Engineer: The target is a glutathione S-transferase from the grass family: MPTPRLQLHSPLRTLRGMVGGDKAHAAEQVSAALRQLEEAFVECSCGKPYFGGDDVGFLDIVVGSYIGWFGAAERIAGLPVLDEVRTPRLAAWAVRFCAHEAVGDLVPDAARLVEFGEVLRAALAANASSRP

The starting minibinder has 65 residues: MDDNKYALRYIRFEIIGRIAEAKMDGNDEKEEKFRKLLKKVDKFEKEGGDLDDIIDLVQELWEIN

This is the structural model for those sequences.
């Protein structure tokens, strides 16, 4: 089973305002990664609920760790990220993943992540300003 | 202290995702870096700390490519 390298971490940081960068380009990078994941979901799940098939596997965990940030990035950047129209299977999967018994409430609420992200952004900016 | 508990849940979940990613990539060095960071999170939860400690953990997490 091919495991495409996910290029979500860096562009999501740009969309969340954690680092400087071209937000339009970052949105394109996230969109391309999500399209690849939509295709991977079809291929890996084989009609079953998860990337791992009948139950949560490694790819479900990797992508699942970003679900909260998809919502936060949408709110911060004002752009769609996890979009039911462009990636309907991923959107439906995210609902199932968050509802999974083993996952429980581990996925952070997007509004709380926006608030936490503001604290982090301010701290990172202060550290950058004080560097020699 | 709800904010610290919430931040620790986020930090832990992201580290677990990054460990899974490193395992899928076969990158033992990156996996070890994240496992060491997870131990720091466990220590923080056990011993306590303040918001500055949490910010330091997040900065360390995001410095790992």
């Amino acid at each position: 089973m091919p495991t495409p390298r996910l290029q979500l971490h860096s562009p999501l940081r740009t969309l969340r305002g954690m680092v400087g960068g071209d937000k339009a380009h970052a949105a394109e990078q996230v969109s391309a990664a999500l399209r690849q994941l939509e295709e991977a979901f079809v291929e890996c799940s084989c009609g079953k609920p998860y990337f791992g098939g009948d139950d949560v596997g490694f790819l479900d965990i990797v992508v699942g760790s970003y679900i909260g940030w998809f919502g936060a990035a949408e709110r911060i950047a004002g752009l769609p990220v996890l979009d039911e129209v462009r990636t309907p299977r991923l959107a439906a999967w995210a609902v199932r993943f968050c509802a999974h018994e083993a996952v429980g409430d581990l996925v952070p609420d997007a509004a709380r992540l926006v608030e936490f992200g503001e604290v982090l952004r301010a701290a990172l900016a202060a550290n950058a300003s004080s560097r020699p | 202290m709800d904010d610290n508990k919430y931040a620790l849940r986020y930090i832990r979940f992201e580290i677990i995702g990054r460990i899974a990613e490193a395992k899928m990539d076969g990158n033992d060095e990156k996996e070890e870096k994240f496992r060491k960071l997870l131990k720091k999170v466990d220590k923080f939860e056990k011993e306590g700390g303040d918001l500055d400690d949490i910010i330091d953990l997040v900065q360390e997490l995001w410095e790992i490519n």

What is the site like?

Analyst: The target offers hydrophobic patches around Phe58, Trp69, Leu106 and Phe116 to Leu124, alongside polar His9 and charged Arg5, Arg13, Asp105 and Arg112. All structures and outcomes here come from computation, not experiment.

Engineer: The starting design is our reference until a step beats it. Estimate whether Y10F, W62E and N65D improve, impair or maintain binding.

Analyst: They likely maintain it, so none is kept. The start has no reliable placement to compare against. Now binder Phe10 rests on target Trp69, Pro108, Leu113 and Phe116, binder Glu62 pairs with target His9 and Arg13, and binder Asp65 grazes target Arg5.

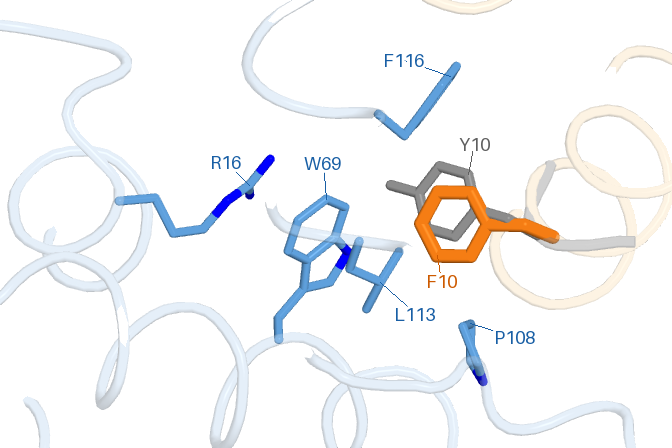
Y10F, with the old side chain gray, the new orange, and target residues including Trp69 and Phe116 blue. Throughout, dashed lines are the polar contacts of just the one model drawn; some don't hold up in repeat predictions, and the text doesn't count them.

Engineer: Is Y6H with L51I and I55Q an improvement or a regression?

Analyst: A predicted regression. Neither design docks convincingly, so contacts cannot explain it.

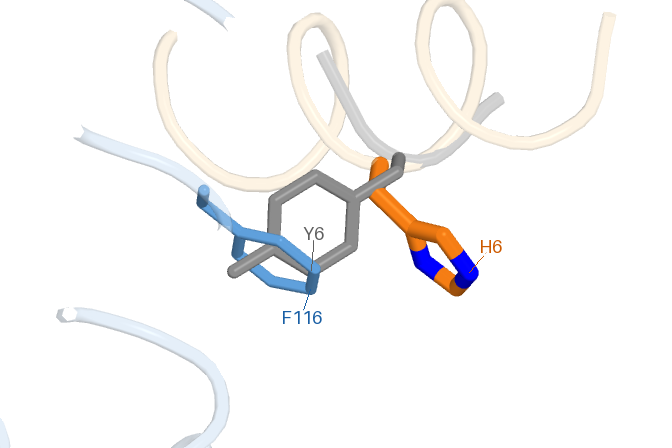
Y6H near target Phe116, with the old binder laid onto the new pose.

Engineer: Does I55V reduce the binder's hold?

Analyst: No, the predicted hold is about the same. The binder's placement stays uncertain after this trim in helix 3.

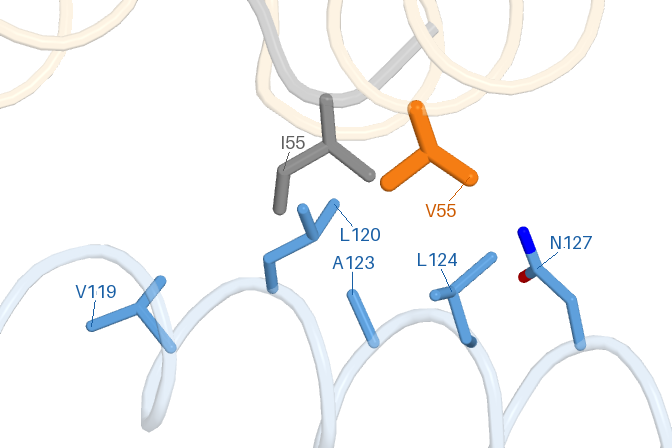
I55V with target Leu120, Ala123 and Leu124.

Engineer: Estimate the effect of Y6M, Y10F and W62E.

Analyst: They likely improve binding, and this becomes the reference. A pose emerges with binder Phe10, in helix 1, against target Pro108, Arg112, Leu113 and Phe116. Binder Met6 only brushes target Arg112, as binder Glu62 does target His9 and Arg13. Compared with the first step, this adds Y6M and omits N65D, so no single mutation earns the credit.

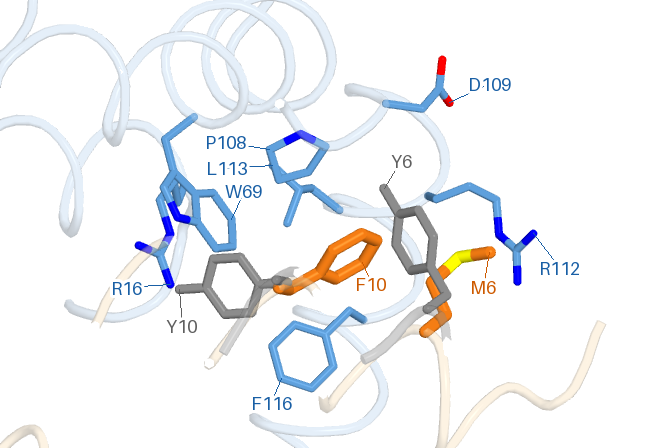
Y10F and Y6M with target Pro108, Arg112, Leu113 and Phe116.

Engineer: Is F10Y with I54D an improvement or a regression?

Analyst: A modelled regression. Binder Tyr10 gains hydrogen bonds to target Trp69 and the Ser65 backbone but leaves Arg112 and Phe116. Binder Ile54 also lies against target Phe116, whereas aspartate finds no lasting partner. Reduced packing there may be the cost, though the mutations are not separated.

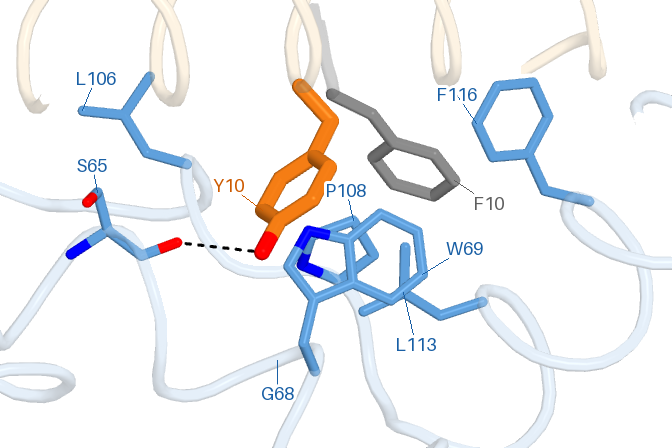
F10Y with target Ser65, Trp69 and Phe116.

Engineer: Do E14Q and K36R loosen the hold?

Analyst: No, the predicted hold becomes far firmer, and both carry forward. Binder Glu14 hardly reaches target Trp69, while glutamine hydrogen-bonds to the target's Ser65 backbone. An amide can donate to a backbone carbonyl, which a carboxylate cannot. Binder position 36, in helix 2, has no stable target contact either way, so E14Q is the plausible but unproven cause.

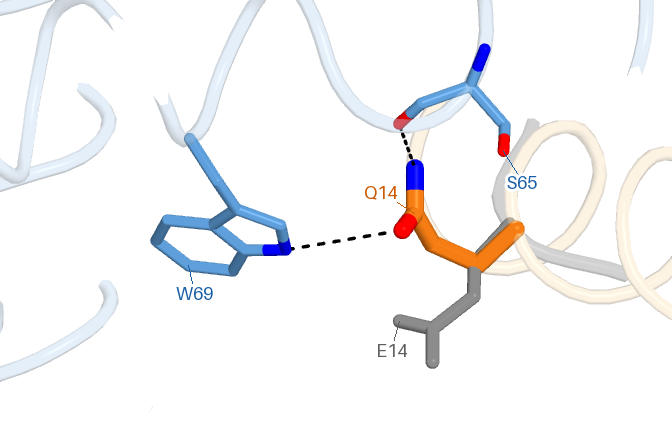
E14Q with target Ser65 and Trp69.

Engineer: Estimate what E21I and M24F do to binding.

Analyst: They likely impair it. Binder Ile21 presses on target Arg5 and Val62, where glutamate just skims the valine. Binder Phe24 keeps methionine's contact with target Phe58 but loses Leu59, and binder Ala20 leaves target Ile61. The new shapes may unsettle this end of helix 1.

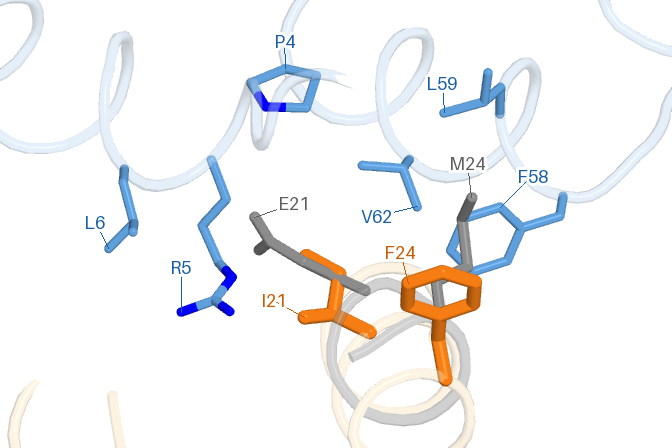
E21I and M24F with target Arg5, Phe58, Leu59 and Val62.

Engineer: On this reference, is I55V an improvement or a regression?

Analyst: Neither; it is predicted to perform on par, and Ile55 stays. The side chain trades target Leu120 and Ala123 for Leu124, apparently an even hydrophobic exchange.

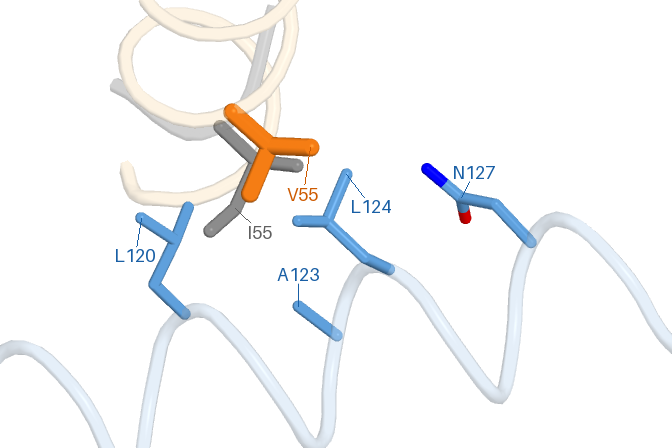
I55V with target Leu120, Ala123, Leu124 and Asn127.

Engineer: Do M6K, M24F and E62K reduce the hold?

Analyst: Yes, the predicted hold falls sharply, and no dependable pose remains. In the reference, binder Met6 lies on target Pro108 and Arg112, binder Met24 on target Phe58 and Leu59, and binder Glu62 pairs with target His9 and Arg13. Lysines beside those arginines could be repelled, although M24F may contribute too.

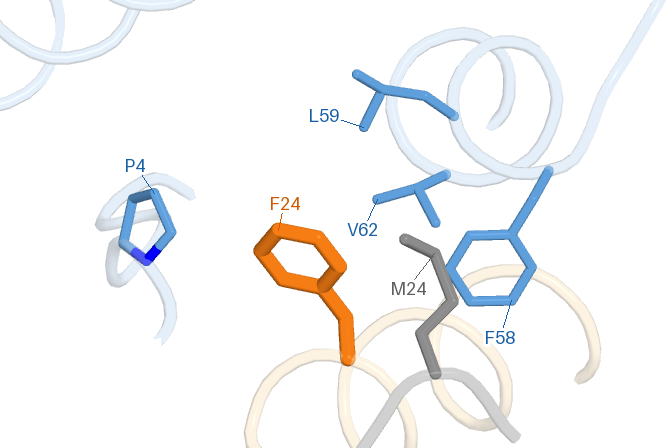
M24F with target Phe58, Leu59 and Val62.

Engineer: What is your estimate for F13V with Q59F?

Analyst: It likely impairs binding. Binder Phe13 spans target Gly64, Ser65, Phe97, Leu106 and Val107, while valine reaches only Ser65 and Leu106. Binder Phe59 adds target Ala123 to glutamine's contact with Leu124, probably too little to repay the emptied pocket.

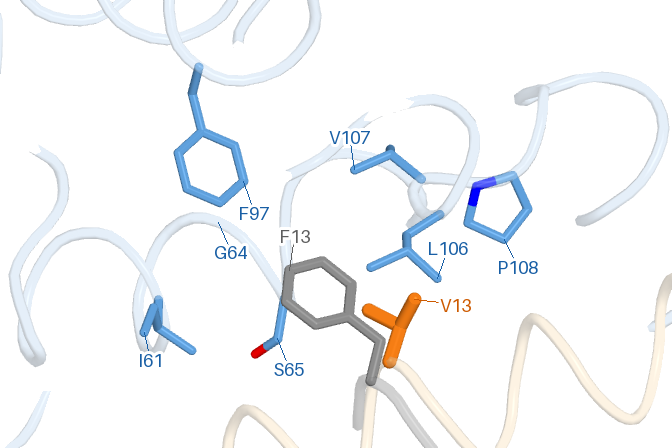
F13V with target Ser65, Phe97, Leu106 and Val107.

Engineer: Is R18Y with E62Q an improvement or a regression?

Analyst: A large predicted regression. Binder Arg18 has no consistent partner here, and tyrosine gains target Arg5 and His9. Binder Gln62, however, loses glutamate's hydrogen bond to target His9 and salt bridge to Arg13. That suggests the negative charge matters, without clearing R18Y.

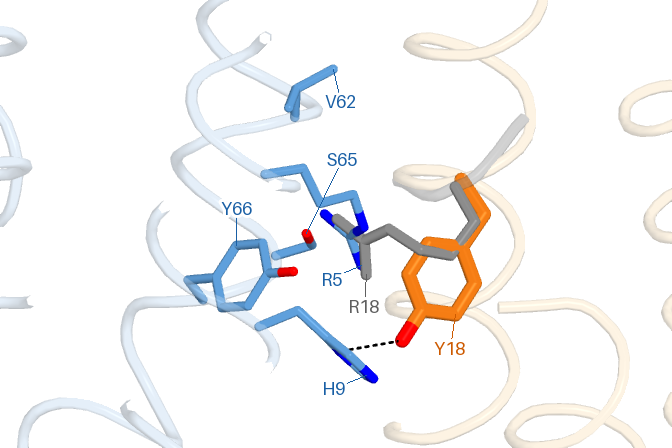
R18Y with target Arg5, His9 and Tyr66.

Engineer: Does D2S weaken the hold?

Analyst: No, the computed hold becomes firmer, and Ser2 joins the reference. Both side chains, in the binder's opening loop, only graze target Arg112, so the contacts do not explain the gain.

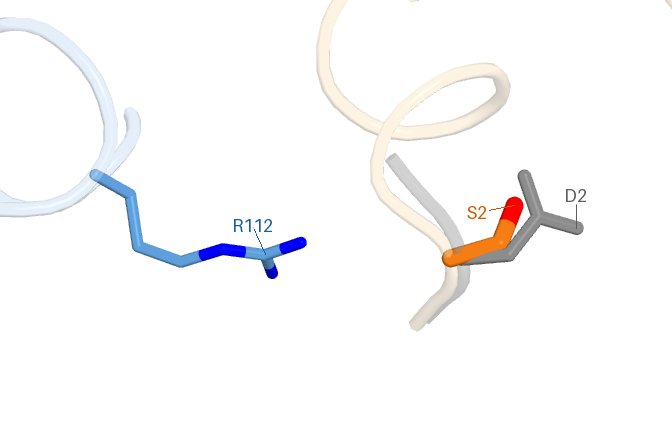
D2S with target Arg112.

Engineer: Estimate the effect of A20I.

Analyst: It likely impairs binding severely. Isoleucine keeps alanine's contacts with target Phe58 and Ile61 and adds Val62. Yet binder Lys23 loses target Phe58, and binder Arg9 loses its packing against target Asp105 and Leu106. The extra bulk may wedge helix 1 out of position.

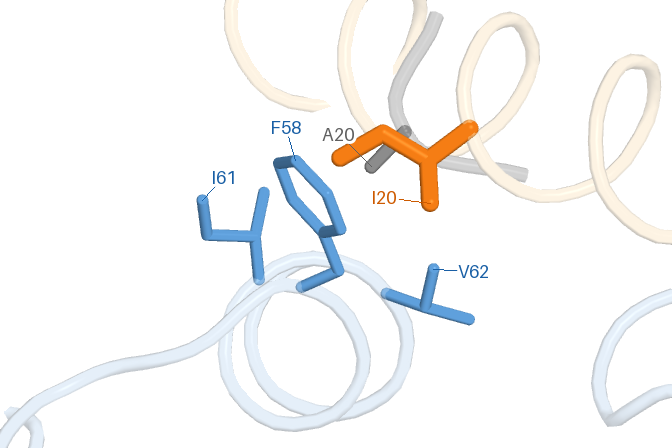
A20I with target Phe58, Ile61 and Val62.

Engineer: Is A20I with D25L and Q59E an improvement or a regression?

Analyst: A predicted regression, though milder than A20I alone. Binder Ile20 again adds target Val62, and binder Gln14 swaps its bond to target Ser65 for Trp69. Binder Leu25 reaches target Thr3 where aspartate has no regular contact, and binder Glu59 keeps target Leu124 while adding a hydrogen bond to Asn127. Either might partly compensate.

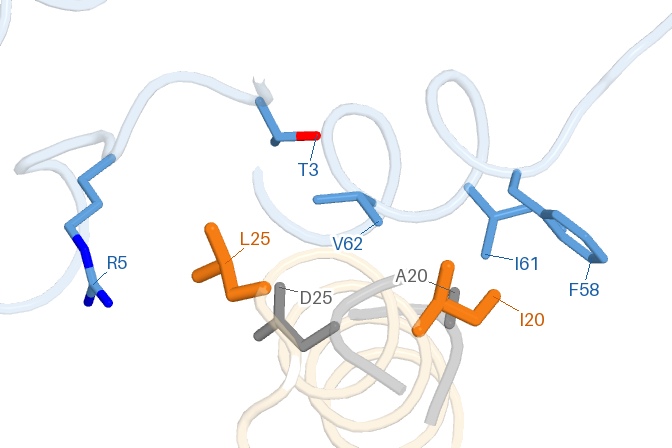
A20I and D25L with target Thr3, Phe58, Ile61 and Val62.

Engineer: Does E21H reduce the hold?

Analyst: Yes, the modelled hold is greatly reduced. Binder Glu21 lies against target Arg5, whereas histidine moves to target Val62, and binder Arg18 also leaves target Arg5. The glutamate may help these two positive side chains sit together.

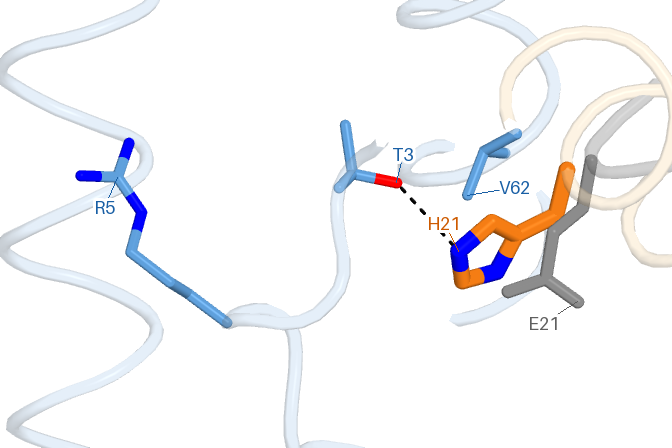
E21H with target Thr3, Arg5 and Val62.

Engineer: Estimate how A20I with D56N affects binding.

Analyst: It likely impairs it greatly. Binder position 56 makes no persistent target contact either way. Binder Ile20 adds target Val62, while binder Gln14 loses its bond to target Ser65 and binder Lys23 leaves target Phe58, again suggesting crowding.

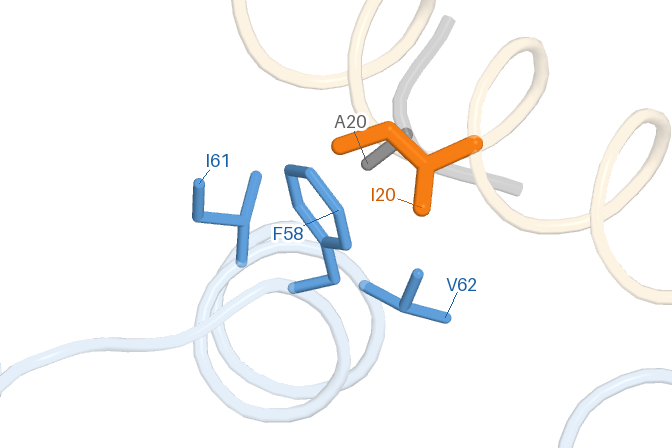
A20I beside target Phe58, Ile61 and Val62.

Engineer: Is A7Q an improvement or a regression?

Analyst: An expected regression. Both side chains touch target Phe116, but binder Met1 loses target Asp105 and Arg112, and binder Ile55 loses target Leu120. The longer glutamine may shift how the binder sits.

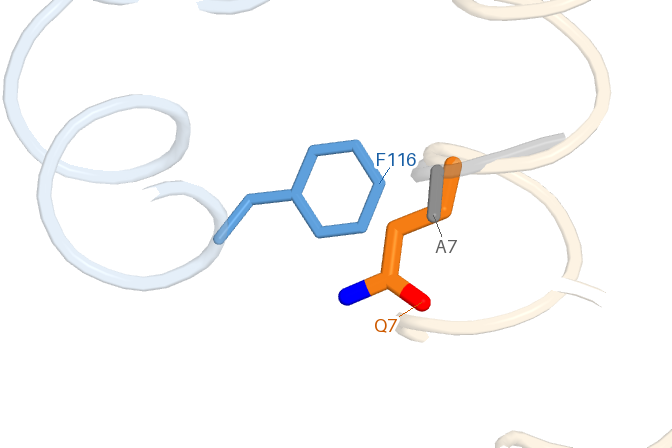
A7Q with target Phe116.

Engineer: Which design is best overall?

Analyst: The one carrying D2S, Y6M, Y10F, E14Q, K36R and W62E, which has a confidently modelled interface and is predicted to bind far better than the start: MSDNKMALRFIRFQIIGRIAEAKMDGNDEKEEKFRRLLKKVDKFEKEGGDLDDIIDLVQELEEIN

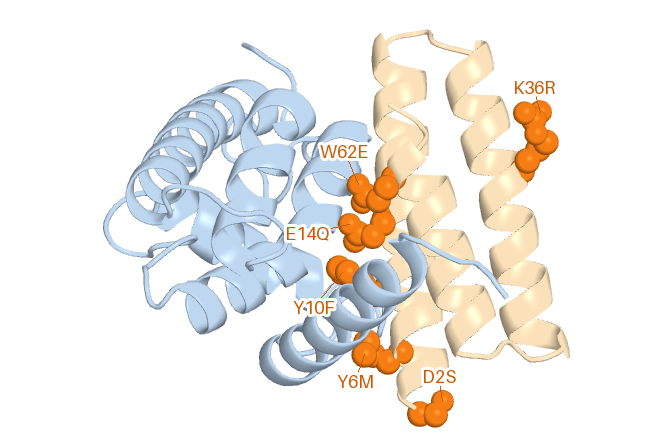
The final complex, with the target pale blue, the binder pale orange and side chains that differ from the start as orange spheres.

Engineer: What does this target want from a binder?

Analyst: Along binder helix 1, the predictions favor phenylalanines at 10 and 13, facing target Trp69 and Phe97 respectively, an amide at 14 for the target's Ser65 backbone, glutamate at 21 beside target Arg5, and methionine at 24 on target Phe58 and Leu59. In helix 3, they favor hydrophobic residues at 51, 54, 55 and 58 along the target's Phe116 to Ala123 stretch, and an acid at 62 for target His9 and Arg13.

Several of these preferences rest on combined mutations or contacts alone, as does the warning against lysines beside target arginines. The clearest things to avoid come from single mutations: histidine at binder position 21, and extra bulk at 7 and especially 20, where the predictions favor alanine.